Mutating a nanobody against a molybdopterin synthase sulfur carrier subunit

The target was the molybdopterin synthase sulfur carrier subunit from Sphingobacteriaceae.

Target sequence: MITLEFFAGLKDYFPAVMSLEEIPNDIGSLRRYLRGQKPLASALLEQCRFAVDDTFIDEDYRPHHGDIVLVIPPSSGG

Starting nanobody, numbered sequentially along the chain: DVQLVESGGGLVQPGGSLRLSCAASESFFSGKRMAWYRQGPGEQRELVAVIFRSGIAFYADSVKGRFTISRDNAKNMVYLLMSNLRPEDTAVYYCNRNYLGPWGQGTQVTVSS

Everything said here about structures and binding comes from computational prediction, not from measurement.

1. With K32->H, predicted binding to the target was enhanced. In CDR1, the lysine had formed a salt bridge with D53, on a target loop. Histidine hydrogen-bonded to that aspartate and also packed against it, while the neighbouring binder residue R33 gained a backbone hydrogen bond to it. A compact polar ring apparently suited this spot better than a long, flexible cation. This candidate became the working design.

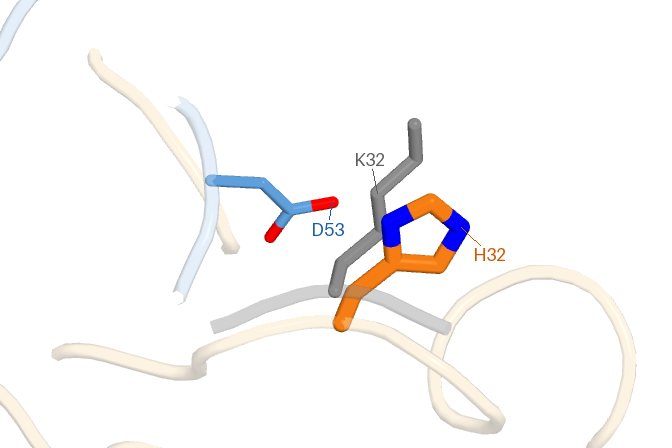
K32->H beside target D53, with the old side chain in gray, the new one in orange and the target in blue. In every panel, a dashed line is a polar contact in that particular model; some don't hold up in repeat predictions, and the text doesn't count them.

2. The G31->N candidate was predicted to be about on par with the working design. This CDR1 position only grazed target D53, whether as glycine or asparagine, so the added amide found no real partner. Binder V50 picked up packing against target F7, to no evident benefit, and G31 stayed.

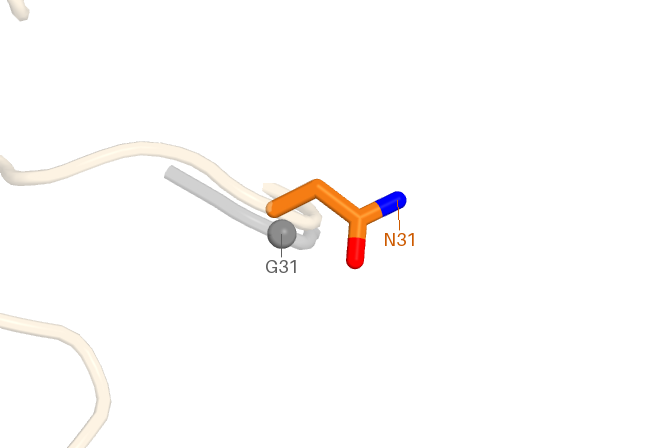
G31->N, with no target residue near enough to be drawn.

3. Introduced together, F52->E + R53->K + L100->I were a severe setback for predicted binding. No reliable complex emerged, so only the old contacts could be read. In CDR2, F52 had packed on target D54 and F56, and R53 had held target D54 through a salt bridge, packing and a backbone hydrogen bond. In CDR3, L100 had rested on target I68. A glutamate beside an aspartate was the obvious suspect, but the three mutations could not be separated, and all were dropped.

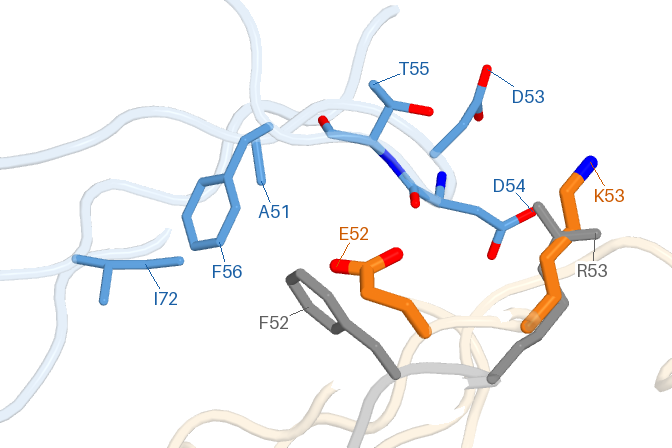
F52->E and R53->K near target A51, D53, D54, F56 and I72.

4. Applied to the working design, F58->L + Y59->H + L100->P were predicted to be detrimental. In CDR2, F58 had covered target F7, F56, I72 and S76, whereas leucine reached only F7 and I72. Position 59 remained marginal, and proline at 100 still packed on target I68. Binder A60 gained contact with target F7, but H32 lost its packing on target D53. Thinner coverage of the hydrophobic patch may have contributed, though no single mutation could be blamed. None was kept.

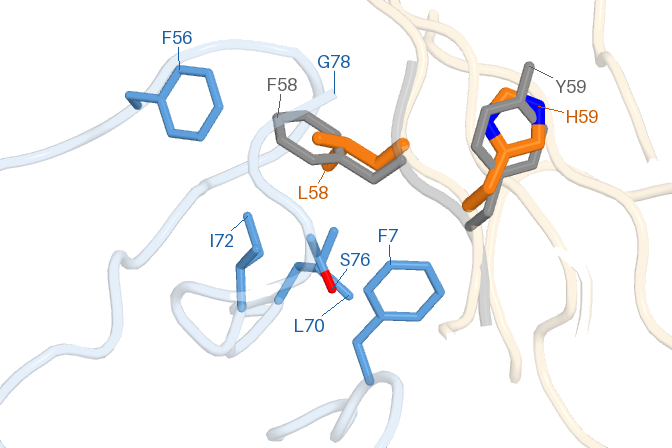
F58->L and Y59->H near target F7, F56, I72 and S76.

5. With R33->K, predicted binding was diminished. This CDR1 arginine had formed a salt bridge with E5 on a target strand, hydrogen-bonded to the backbone of target D53 and packed on target L70. Lysine lost those interactions, keeping its own backbone hydrogen bond to D53 and packing on target D53 and D54. Charge alone was evidently insufficient, probably because the broad guanidinium group can bridge partners that a single amine cannot. R33 stayed.

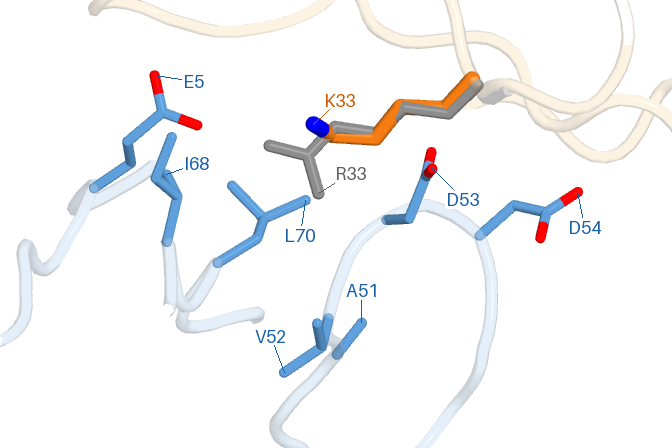
R33->K among target E5, D53, D54 and L70.

6. The F58->H candidate was predicted to bind about as well as the working design. Histidine kept the packing on target F7 and I72 but lost target F56 and S76. Nearby, binder F52 gained target A51 and I72, while binder R33 and R53 stopped packing on target D54. The gains and losses seemed to cancel, and the mutation was not adopted.

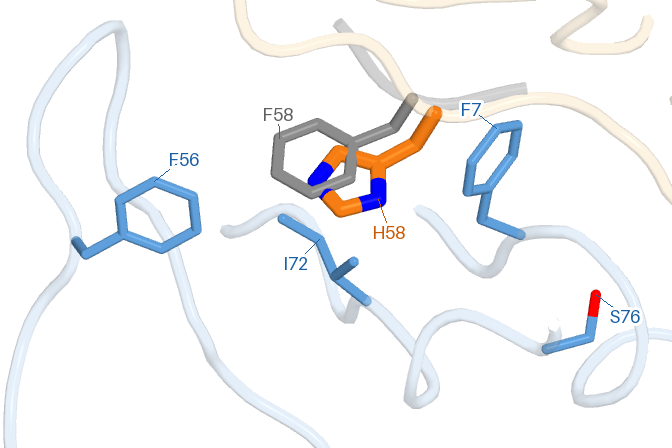
F58->H against target F7, F56, I72 and S76.

7. Introducing H32->R was a setback for predicted binding. Arginine restored a salt bridge with target D53 but gave up the histidine's hydrogen bond and packing, and a new contact between binder V50 and target F7 did not compensate. Both long cations had now fared worse than histidine here, suggesting that close fit mattered more than formal charge. H32 stayed.

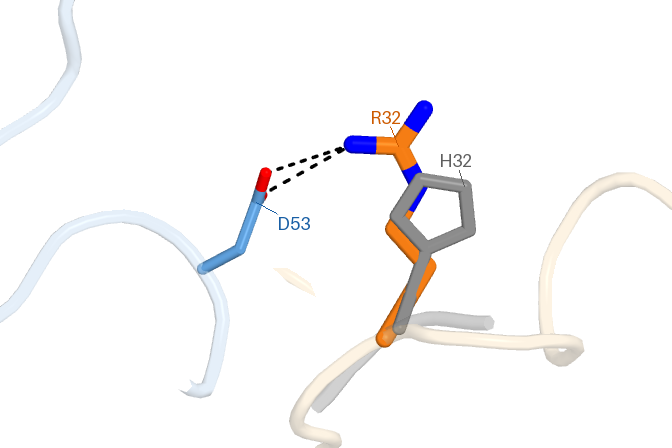
H32->R beside target D53.

8. R33->L was predicted to be strongly detrimental. Leucine still packed on target D53 and D54, but the salt bridge to target E5, the hydrogen bonds to D53 and the contact with target L70 all disappeared. A purely hydrophobic side chain presumably left this acidic region without a polar partner. The mutation was discarded.

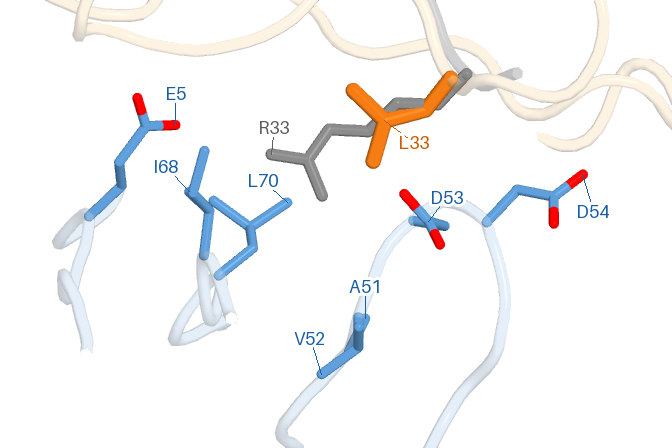
R33->L among target E5, D53, D54 and L70.

9. With F52->K, predicted binding was greatly diminished. The phenylalanine had packed on target D54 and F56, and with lysine no trustworthy pose was found. Although a cation might seem a natural match for D54, the position appeared to need the ring's flat, nonpolar surface. F52 was retained.

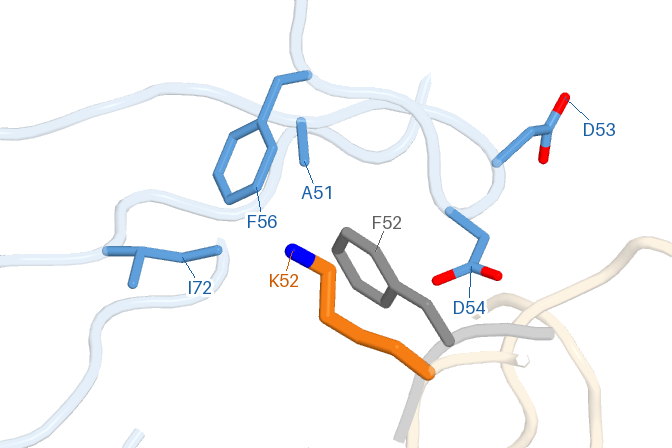
F52->K near target A51, D53, D54, F56 and I72.

10. The F58->Y candidate was predicted to bind more tightly than the working design. Tyrosine kept the packing on target F7, F56 and I72, lost target S76, and added a hydrogen bond to R49 on a target strand. Binder F52 spread onto target A51 and I72, while binder R33 and R53 lost packing on target D54. Those same shifts had accompanied histidine at 58 without benefit, so the gain probably came from reaching R49 while still covering F56. This became the working design.

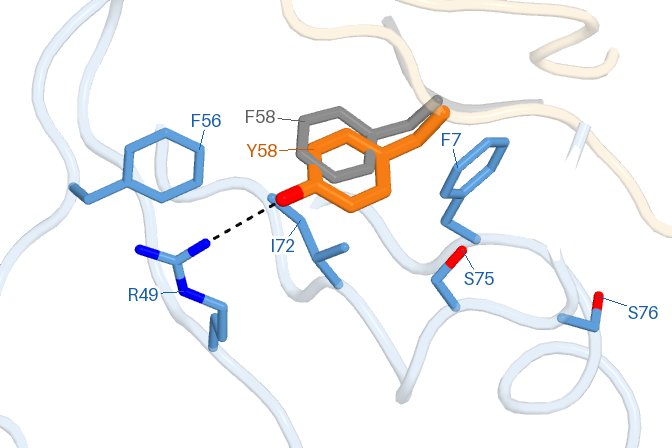
F58->Y with target F7, R49, F56 and I72.

11. Introduced next, Y59->L was a neutral change for predicted binding. This CDR2 tyrosine had only brushed target F7 and A8, and leucine only brushed F7. There was apparently little to lose, and the working design stood.

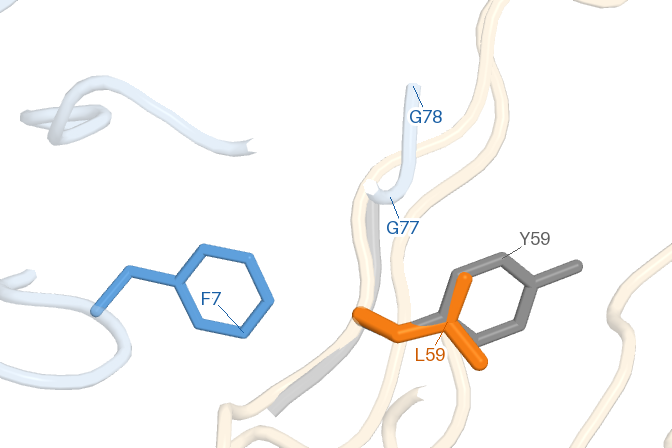
Y59->L near target F7, G77 and G78.

12. R33->V was predicted to be severely detrimental, and the complex could no longer be modelled with confidence. A short, branched hydrocarbon could offer neither the arginine's salt bridge to target E5 nor its side-chain hydrogen bond to target D53. As with lysine and leucine, the result pointed to a need for both reach and polar chemistry. R33 again stayed.

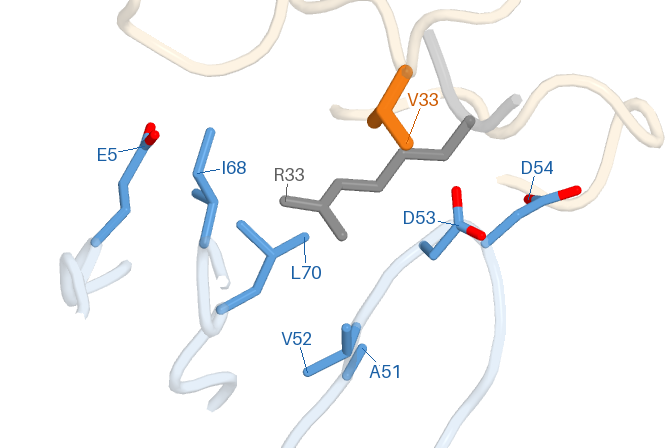
R33->V among target E5, D53, D54 and L70.

13. With G31->S + F52->M + Y99->R, predicted binding fell sharply. There was no dependable pose to inspect. G31 had been peripheral, F52 had packed on target A51, D54, F56 and I72, and Y99 in CDR3 had packed on target E5 and V17, with a backbone hydrogen bond to E5. Losing the ring at 52 fitted the earlier results, but methionine was never tested alone. All three mutations were dropped.

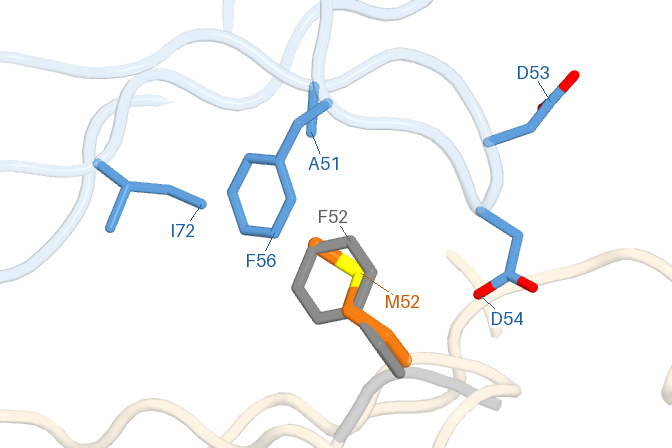
F52->M near target A51, D54, F56 and I72.

14. The R53->H candidate was predicted to be roughly level with the working design. Histidine gave up the salt bridge to target D54 but kept the backbone hydrogen bond. Binder R33 moved its backbone hydrogen bond from target D53 to D54, and framework K64 reached the backbone of target S75. The charge at binder position 53 thus seemed dispensable, though the mutation was not carried forward.

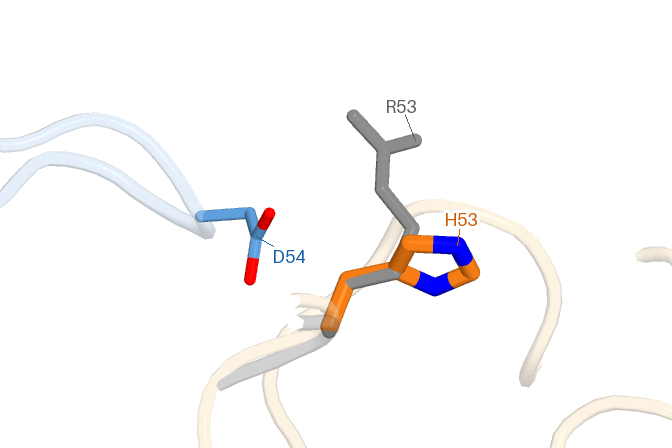
R53->H beside target D54.

15. Introduced together, H32->K + I56->E + Y58->V were a large setback for predicted binding. Lysine returned to a salt bridge with target D53, and binder R33 lost its backbone hydrogen bond there. In CDR2, glutamate replaced an isoleucine with no steady contact, forming a salt bridge with target R49 and packing on target F56. Valine at 58 kept only target F7, losing F56, I72 and the hydrogen bond to R49. The added salt bridges apparently could not offset the lost ring contacts, although the glutamate's own effect remained unknown. None was kept.

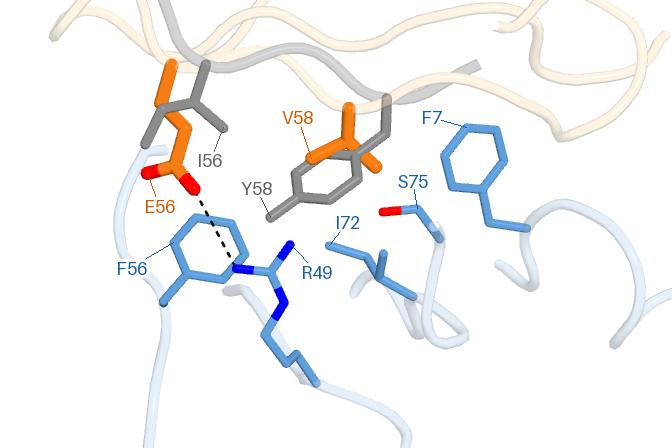
Y58->V and I56->E near target F7, R49, F56 and I72.

16. Applied to the working design, R53->S + Y59->F + Y99->A were predicted to be beneficial. Serine kept the backbone hydrogen bond to target D54 and replaced the salt bridge with a hydrogen bond. Position 59, previously marginal, now formed a backbone-to-backbone hydrogen bond with target S76 and packed on G78, in the target's C-terminal tail. Alanine at 99 lost target V17 but kept its packing and backbone hydrogen bond with target E5. Binder I56 also settled on target F56, and K64 bonded to the backbone of target S75. Better engagement of the tail was a plausible explanation, but credit could not be assigned to one mutation. All three were carried forward.

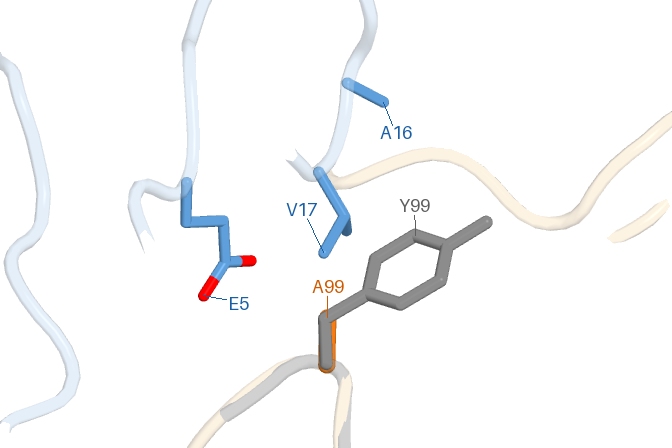
Y99->A near target E5, A16 and V17.

That candidate was the best overall, carrying K32->H + R53->S + F58->Y + Y59->F + Y99->A. Its interface was modelled confidently, and it was predicted to bind far better than the starting nanobody.

Final sequence: DVQLVESGGGLVQPGGSLRLSCAASESFFSGHRMAWYRQGPGEQRELVAVIFSSGIAYFADSVKGRFTISRDNAKNMVYLLMSNLRPEDTAVYYCNRNALGPWGQGTQVTVSS

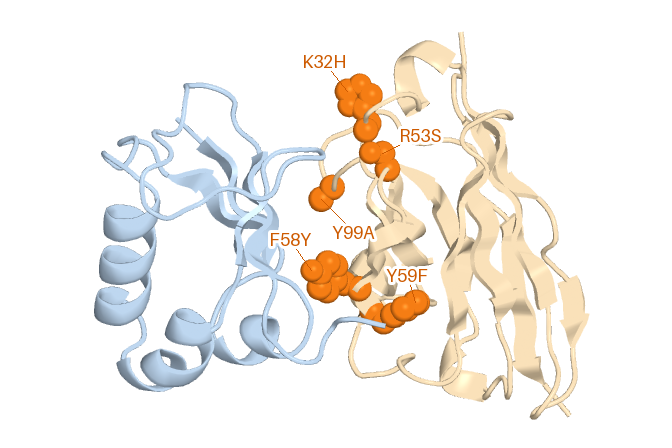
The final complex, with the target in pale blue, the binder in pale orange and the side chains that differ from the start as orange spheres.

For this target, the predictions favored aromatic rings over the hydrophobic patch around its F7, F56 and I72: phenylalanine at binder position 52, and tyrosine at 58, which also reached target R49. Along the acidic loop at target D53 and D54, they favored histidine at 32 and arginine at 33, although the salt bridge from R33 to target E5 was no longer evident in the final model. Binder positions 53 and 99 could be small, with their backbone hydrogen bonds to target D54 and E5 preserved. In that final model, binder A57, F59 and K64 held the backbone of the target's tail, while framework Y37, E46 and L47 met target E5, K11 and F7.

The predictions argued against replacing R33, putting a long cation at 32 or a charge at 52, and probably against an aliphatic side chain at 58. A salt bridge was not in itself a predicted gain, and the models generally preferred close packing supported by well-placed hydrogen bonds.